Nanobody Design Against Bacterial Inositol-1-Monophosphatase

Our target is a bacterial inositol-1-monophosphatase, an enzyme that removes phosphate from inositol monophosphate. The site combines hydrophobic strand residues with neighbouring helices and loops that carry several acidic side chains. Every structure and effect here is predicted, and nothing comes from a binding measurement.

The target sequence is: MNLMEFAIKIAKEAGELTIKEAEKGFKISKKGPRDLVTNADKASEKLIKSAIKKAFPDHGILAEESENDLKEIAKKDFIWIIDPIDGTTNYAHGIPNYSISIAVFATTYSESSKNFEYKGGELIAGVVHAPRLNETFYAAKDQGAFLNGKKIQVSTTKTLQDSVVATGFPYENKEEALPYFEKIVSRAQGIRRFGSAALDLCYLAAGRFDAFWELGLQPWDIAAGALIVQEAGGHLTDLNGAELDLFSKEILASNKHTHQEMIDTLNI

The starting nanobody, numbered sequentially rather than by an antibody scheme, is: QLQLVESGGGLVQAGGSLRLSCTASGSTFQMGWFRQGPGKEREFVAVINVASGKTYYVDSVKGRFTISRDNAKNTLYLQMNSLKSEDTAVYYCAAQKGFLLGRLYWGKGTRVTVSS

Structure prediction before any mutation:
């Protein structure tokens, strides 16, 4: 079982767990949404981490609900980047737009294959699984992007005026995001704020959205979706068009055709 | 923007040695060496993970070339021994700035010519 197939399997298992945790939390305690999310996040992360540690004890793990030692993680040949529930507000409120996001980053050219062309450390596998929507988006480097086994690609929309654009508001820095929203909403065909960055990126990769921007995201919010967008023929940068770093606080993704107009509009 | 400055190239007789250097202007995750021979595609030579110190080499240079890094000087080295005519190439330093999703930055290259 290759890394992408393993990631798909554990993402689906974690997805089933999140459904059971919501049902159990609703029936047992009638706890507030905050308590439900805390339990499900931890349970999902524990399931995923335990499976990875058992199968790949020498791999690194970067996860939302963990204390992450970046210096030690950076030493590993493979790093799993995990968001056990992307879209926690939606999950807590019973809205089906949430996902499990798992990516694998290869840090170094590993072992001598004459056919392997080293291009630095890179994302090599990504899965975004939406259990309530029954949608599994995935990609492996140079293998294309897929939804439920069917190949997907970005849209061919050429202008912002014809575009459906997705975004979200960072939890703590909403005032920084409002000027960008105002500029885009007045020029795009429509804006969607669905509440899951990983799914927004997957919708872009599937051609349902034409661009996406957001501030204040963490590596685990972006990594799997970023690979899926790249493998679907999309483009990713920061808001100024510079190369995206997963530790950057800003992301712009698009179908390529709309990318420059998005940059120009965001920077009015 | 990360800048990479190579040095140490030159003309050397077969069987000889050269040491290449590359100084980076900022933090790096990985650094490595690539080369492009006359009429050929650029090919991987060696890489070092900055955090772990682990190294990897293309098979054709194993045992002859050694990649190393001086973390205090932010400088990458390639010690090239037992040079062969097929090692003639422009050697490029490359670095990845971030360890998650980032582009390779490239130096301008330094020419190595191995005469028979």
């Amino acid at each position: 079982m290759n890394l992408m197939e393993f990631a798909i399997k554990i993402a689906k298992e974690a997805g089933e767990l999140t459904i059971k945790e919501a049902e159990k939390g609703f029936k047992i305690s009638k706890k507030g949404p905050r308590d439900l999310v805390t339990n499900a996040d931890k349970a999902s992360e524990k399931l995923i981490k335990s499976a990875i540690k058992k199968a790949f004890p020498d791999h690194g793990i970067l996860a939302e609900e963990s204390e992450n030692d970046l210096k030690e993680i950076a030493k590993k040949d493979f790093i799993w980047i995990i968001d056990p529930i992307d879209g926690t507000t939606n999950y807590a409120h019973g809205i089906p737009n949430y996902s499990i996001s798992i990516a694998v980053f290869a840090t170094t050219y590993s072992e001598s294959s004459k056919n392997f062309e080293y291009k630095g450390g890179e994302l090599i596998a990504g899965v975004v699984h939406a259990p309530r929507l029954n949608e599994t988006f995935y990609a492996a480097k140079d293998q294309g992007a897929f939804l439920n086994g069917k190949k997907i690609q970005v849209s061919t929309t050429k202008t912002l005026q014809d575009s459906v654009v997705a975004t979200g508001f960072p939890y703590e820095n909403k005032e920084e995001a409002l000027p960008y929203f105002e500029k885009i909403v007045s020029r795009a065909q429509g804006i969607r704020r669905f509440g899951s960055a990983a799914l927004d990126l997957c919708y872009l990769a599937a051609g349902r959205f034409d661009a996406f921007w957001e501030l204040g995201l963490q590596p685990w919010d972006i990594a799997a979706g970023a690979l899926i967008v790249q493998e679907a023929g999309g483009h990713l940068t920061d808001l100024n068009g510079a190369e995206l770093d997963l530790f950057s606080k800003e992301i712009l993704a698009s179908n390529k055709h709309t990318h420059q107009e998005m940059i120009d509009t965001l920077n009015i | 923007q990360l800048q990479l400055v190579e040095s140490g190239g030159g003309l050397v007789q077969a069987g000889g040695s050269l040491r290449l250097s590359c100084t980076a202007s900022g933090s790096t995750f990985q650094m490595g060496w690539f080369r492009q021979g006359p009429g050929k595609e650029r090919e991987f030579v060696a890489v070092i993970n900055v955090a772990s110190g682990k190294t990897y080499y293309v098979d054709s240079v194993k045992g002859r070339f050694t990649i190393s890094r001086d973390n205090a000087k932010n400088t990458l080295y390639l010690q090239m021994n037992s040079l062969k005519s097929e090692d003639t190439a422009v050697y490029y330093c490359a670095a990845q700035k971030g360890f998650l999703l980032g582009r390779l930055y490239w130096g301008k290259g330094t020419r190595v010519t191995v005469s028979s």

At the outset, binder Phe29, Phe99 and Leu100 cover a hydrophobic patch including target Ile79, Ile81, Phe105 and Phe247. Binder Gln30 reaches the target loop at Thr107, while binder Lys54 and Arg103 form salt bridges with target Asp77 and Glu243. Each design mutates the best binder so far, the parent sequence, and is compared with it.

We begin with Ala51Glu/Leu100Tyr/Leu104His, and predicted binding is essentially unchanged. Position 51 still rests on target Ala74 and Lys75. Tyr100 leaves the hydrophobic patch for target Glu243 and Asp245, and His104 trades packing for a hydrogen bond to the target's Gly120 backbone. Gains and losses may cancel, and the mutations are not kept.

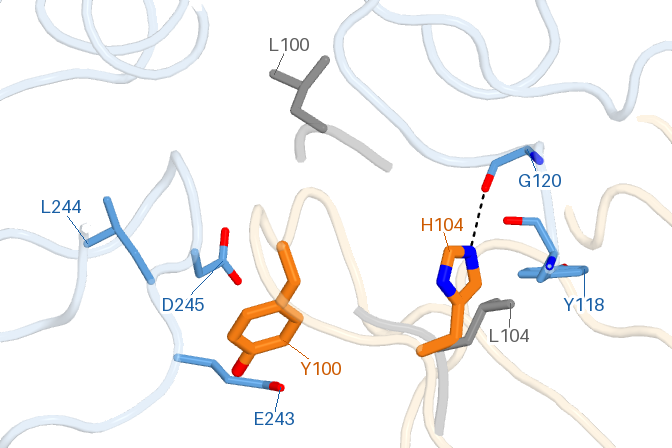
Leu100Tyr/Leu104His with the old binder laid onto the new pose, showing old side chains in gray, new ones in orange, and target residues including Gly120, Glu243 and Asp245 in blue. Dashes in these pictures mark polar contacts in a single prediction; only those that persist from model to model count as bonds in the text.

With Lys54Ser/Phe99Leu, predicted binding is reduced. The old residues supplied the salt bridge to target Asp77 and packing against target Ile79 and Phe247. Either loss could matter, but the variant cannot be placed reliably, so its contacts are unknown.

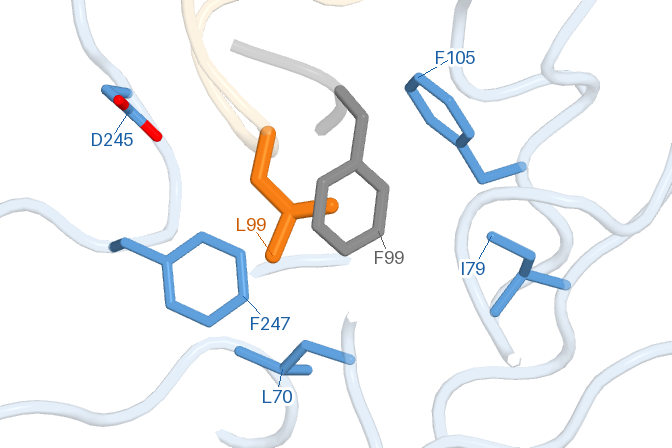
Phe99Leu laid onto the earlier pose, near target Ile79, Phe105 and Phe247.

Gly102Met is predicted to be tolerated, without gain. Glycine had no stable contact, and methionine only grazes target Asp245, while binder Leu101 exchanges target Leu123 and Leu246 for that aspartate. The added bulk seems to find little to hold, so glycine stays.

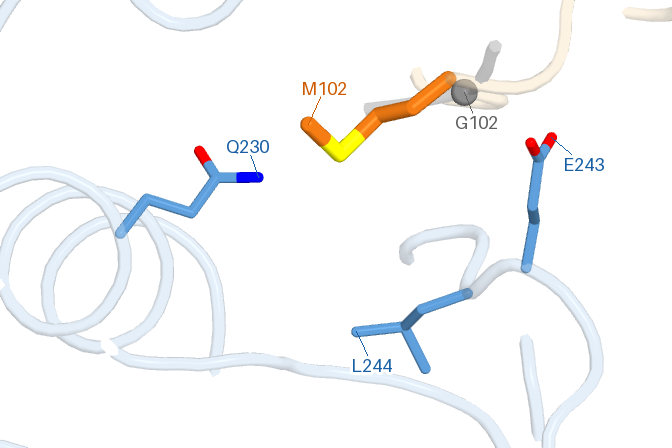
Gly102Met with target Gln230, Glu243 and Leu244.

Tyr56Phe leaves the modelled interaction about the same. Removing the hydroxyl removes a hydrogen bond to target Asp77, and the ring moves from target Thr108 to Tyr109. That bond appears dispensable, and the parent sequence stands.

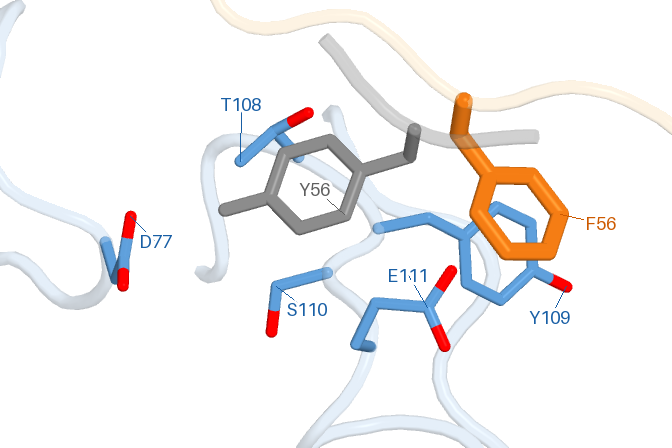
Tyr56Phe with target Asp77, Thr108 and Tyr109.

Phe29Tyr/Tyr56Lys/Gly102Asn is predicted to be damaging. In the parent sequence, Phe29 lies against target Ala74, Phe105 and Thr107, Tyr56 bonds to target Asp77, and Gly102 has no lasting partner. No dependable pose emerges for the variant, leaving the cause open.

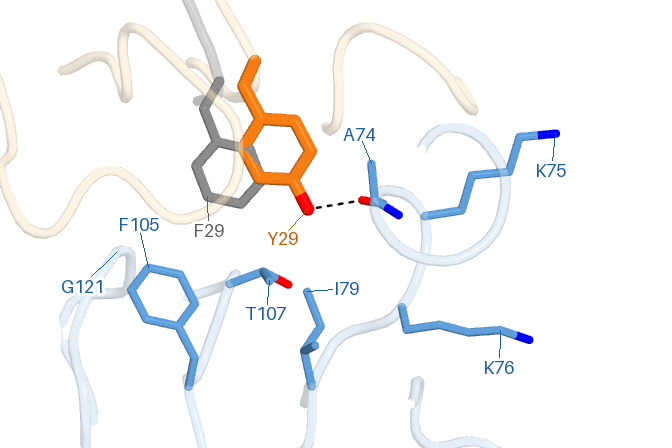
Phe29Tyr with target Ala74, Phe105 and Thr107.

With Ser52Tyr/Leu100Met, the modelled interaction gets weaker. Ser52 sat against target Lys75, and Leu100 against target Ile81, Phe105, Leu246 and Phe247. Again the new placement is too uncertain for contacts to explain the result.

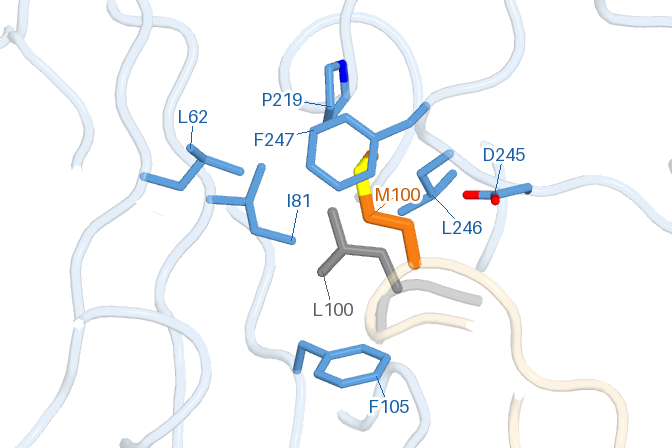
Leu100Met laid onto the earlier pose, near target Ile81, Phe105, Leu246 and Phe247.

Next comes Phe29Leu/Leu100Ser, and predicted binding is improved. Leu29 keeps only target Ala74, and Ser100 merely brushes the surface. However, binder Phe99 now reaches target Phe105, and binder Leu101 forms a backbone-to-backbone hydrogen bond with target Leu244. Smaller side chains may let the binder's loop settle, although both new contacts also appeared in the Leu100Tyr design without benefit. Both mutations enter the parent sequence.

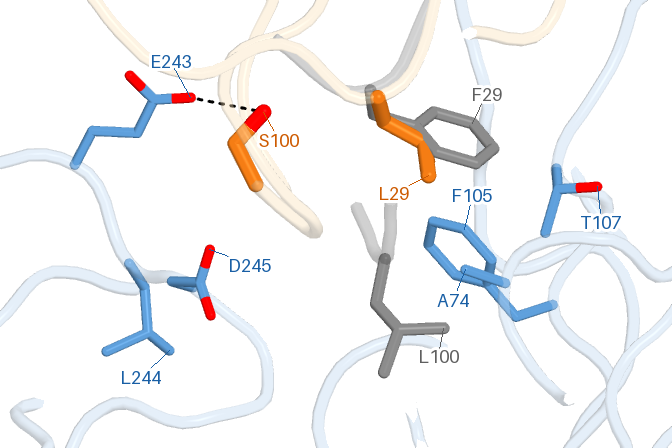
Phe29Leu/Leu100Ser with the old binder laid onto the new pose, near target Ala74, Phe105 and Leu244.

With Gln30Asn/Gly98Leu/Leu104Phe, the modelled interaction gets much stronger. The pose shifts, and the shorter Asn30 keeps the hydrogen bond to the target's Thr107 backbone while exchanging one to target Tyr118 for one to the Tyr109 backbone. Leu98 meets target Ala74, where glycine only skimmed target Asp245. Position 104 leaves target Tyr118, Lys119 and Gly120 to lie against Tyr109.

Binder Val47 also moves from target Tyr118 to Tyr109, and binder Asn49 gains a hydrogen bond to target Thr108. A closer grip on this target loop plausibly contributes, but no single mutation can take the credit. All three are carried forward.

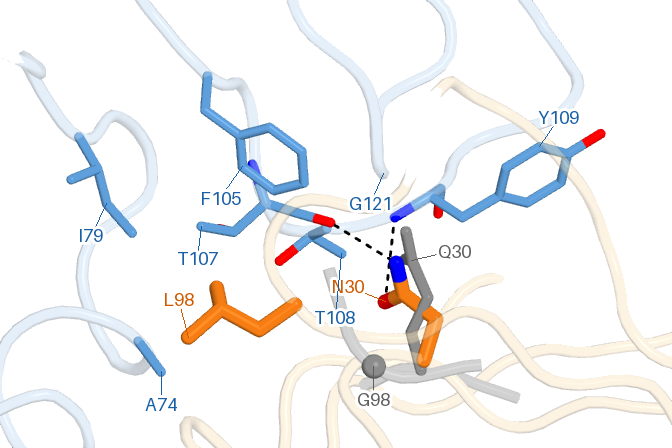
Gln30Asn/Gly98Leu with target Ala74, Thr107, Thr108 and Tyr109.

Tyr56Asn is predicted to be advantageous. A ring resting on target Thr108 gives way to a small amide that hydrogen-bonds to the target's Tyr109 backbone. This suggests that the loop's available backbone groups suit a compact polar partner. Asn56 joins the parent sequence.

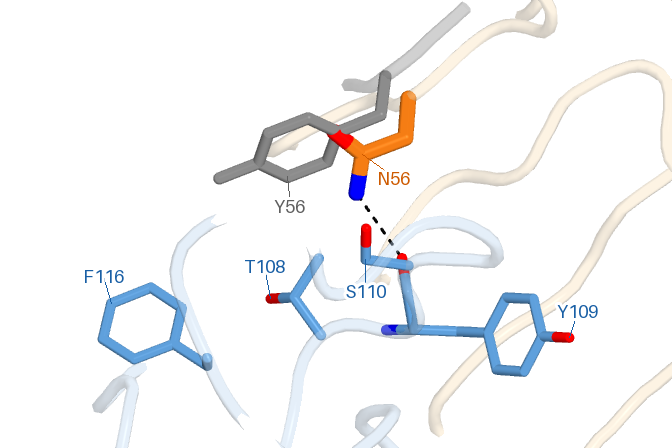
Tyr56Asn with target Thr108, Tyr109 and Ser110.

For Asn49Val/Lys54Leu, predicted binding is greatly reduced. Val49 still touches target Thr108 but loses the hydrogen bond, and Leu54 loses the salt bridge to target Asp77. Binder Asn30 also releases the target's Tyr109 backbone. Nonpolar side chains probably leave these polar partners unsatisfied, though we cannot separate the two mutations.

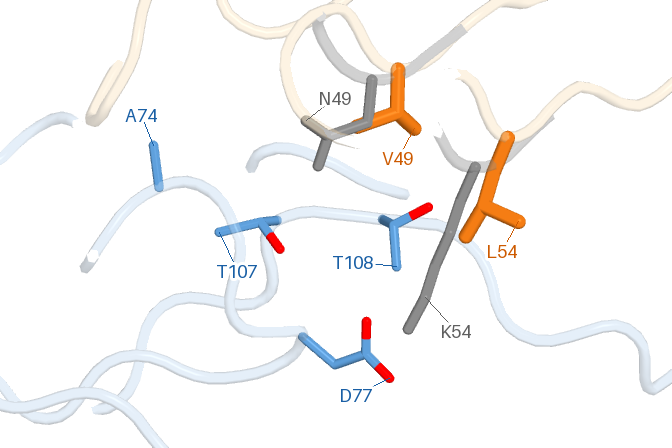
Asn49Val/Lys54Leu with target Asp77 and Thr108.

Leu98Asp makes the modelled interaction much weaker. Packing against target Ala74 disappears, the aspartate hardly reaches target Asp245, and binder Phe99 loses target Leu62 and Ile81. A negative charge is probably unwelcome between a hydrophobic patch and an acidic loop, and it seems to unseat its neighbour too.

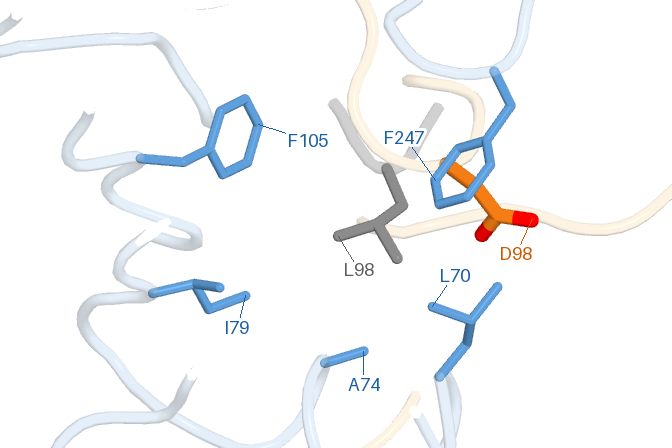
Leu98Asp with target Ala74, Ile79, Phe105 and Phe247.

With Phe99Tyr, predicted binding is reduced. The ring retains target Ile79, Ile81, Phe105, Leu246 and Phe247, and the backbone hydrogen bond to target Leu246 survives, but contact with target Leu62 is lost. The likely cost is burying a hydroxyl among nonpolar residues.

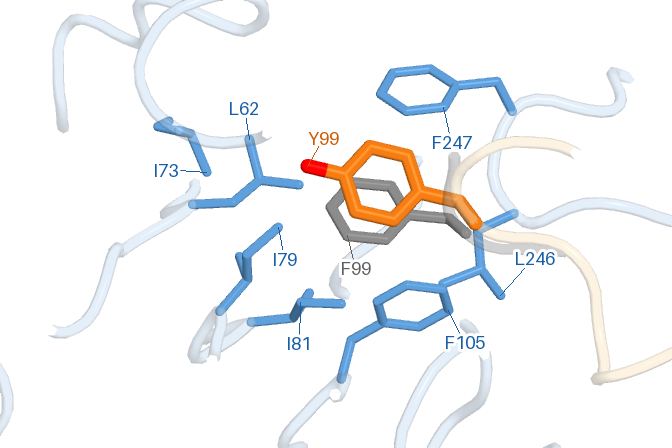
Phe99Tyr with target Leu62, Ile79, Ile81, Phe105 and Phe247.

Ser100Arg/Arg103Leu/Tyr105Leu is predicted to be severely damaging. Arg100 gains a salt bridge to target Glu243 but gives up serine's hydrogen bond to the target's Gly121 backbone. Leu103 still lies against target Glu243, while binder position 105 loses its faint contact there. Binder Gln96 and Leu98 come away from target Gly121 and Ala74, so disturbed loop packing may outweigh the new charge pair.

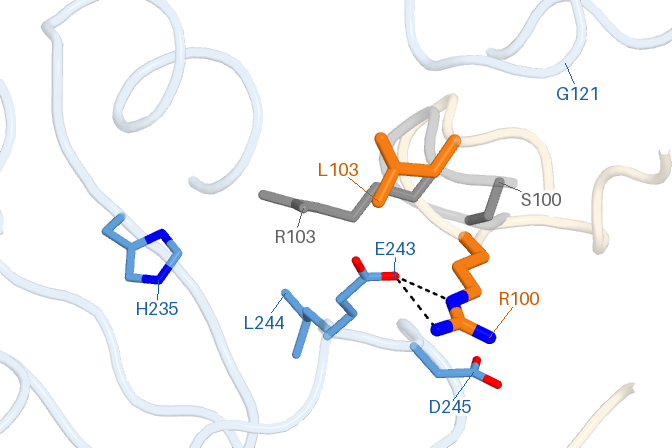
Ser100Arg/Arg103Leu with target Gly121, Glu243 and Asp245.

Turning to Gln96Arg, we find predicted binding sharply reduced. Local contacts do not explain this, since arginine keeps the packing on target Gly121, adds a hydrogen bond to its backbone and pairs with target Glu122. The cost may lie farther away, where binder Asn30 loses target Tyr109 and binder Phe44 loses target Glu111.

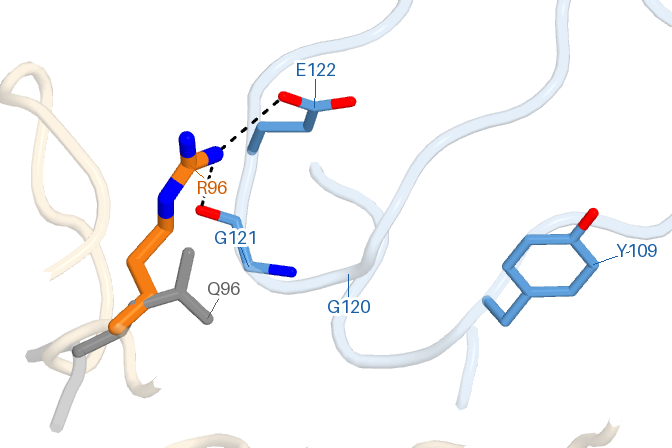
Gln96Arg with target Tyr109, Gly121 and Glu122.

With Leu29Ser/Phe99Ser, the modelled interaction gets far weaker. In the current parent sequence, Leu29 rests on target Phe105 and Thr107, whereas Ser29 finds no stable partner. Ser99 hydrogen-bonds to target Asp245 but abandons target Leu62, Ile79, Ile81 and Phe105. Binder Asn30 and Asn49 also lose hydrogen bonds. The serines are probably too small and polar to cover the patch.

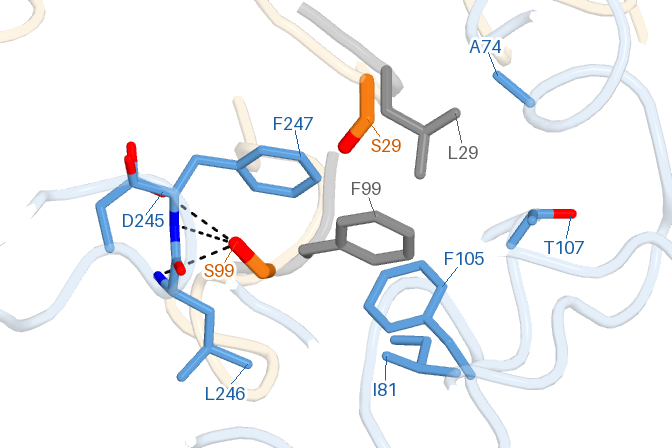
Leu29Ser/Phe99Ser with target Ile81, Phe105, Thr107 and Asp245.

Asn49Tyr/Phe104Asn is predicted to be highly damaging. Tyr49 touches target Thr108 and Tyr109 without asparagine's hydrogen bond, and Asn104 leaves target Tyr109 for a glancing contact with Tyr118. Binder Asn30 also loses target Tyr109, while binder Phe34 and Val47 return to target Tyr118. Together, the mutations appear to undo part of the earlier shift.

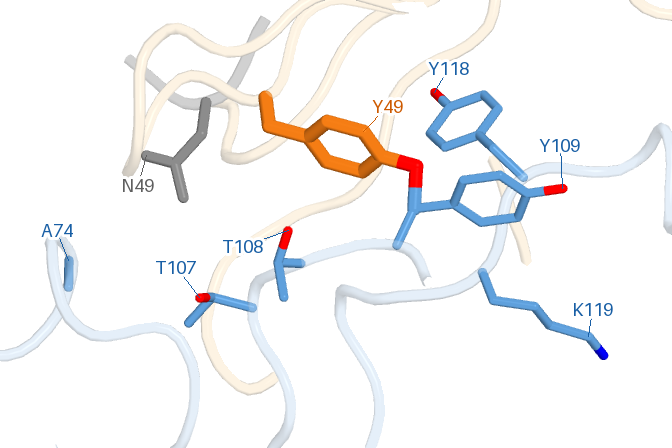
Asn49Tyr with target Thr108, Tyr109 and Tyr118.

The best design overall therefore carries Phe29Leu/Gln30Asn/Tyr56Asn/Gly98Leu/Leu100Ser/Leu104Phe. Its predicted binding is greatly improved over the start, and its interface is modelled with confidence.

Its sequence is: QLQLVESGGGLVQAGGSLRLSCTASGSTLNMGWFRQGPGKEREFVAVINVASGKTNYVDSVKGRFTISRDNAKNTLYLQMNSLKSEDTAVYYCAAQKLFSLGRFYWGKGTRVTVSS

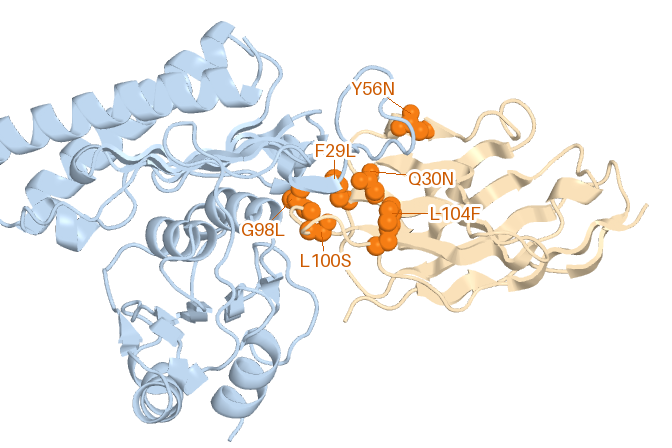
The whole final complex, with the target pale blue, the binder pale orange and side chains that differ from the start as orange spheres.

So what does this target want? The predictions favor a hydrophobic anchor, binder Phe99, set among target Leu62, Ile79, Ile81, Phe105, Leu246 and Phe247, with binder Leu98 and Leu29 alongside. They also favor small amides at binder positions 30, 49 and 56, hydrogen-bonding to the target loop from Thr107 to Tyr109. Binder Phe104 against target Tyr109, binder Lys54 opposite target Asp77 and a small serine at binder position 100 complete the arrangement. Of these positions, only 56, 98 and 99 are tested singly, so the other preferences are less certain.

The predictions argue against a hydroxyl at binder position 99, a negative charge at 98, arginine at 96, and nonpolar replacements at 49 and 54 together. They favor keeping the hydrophobic patch covered and the target's Tyr109 loop held over adding a salt bridge that disturbs either.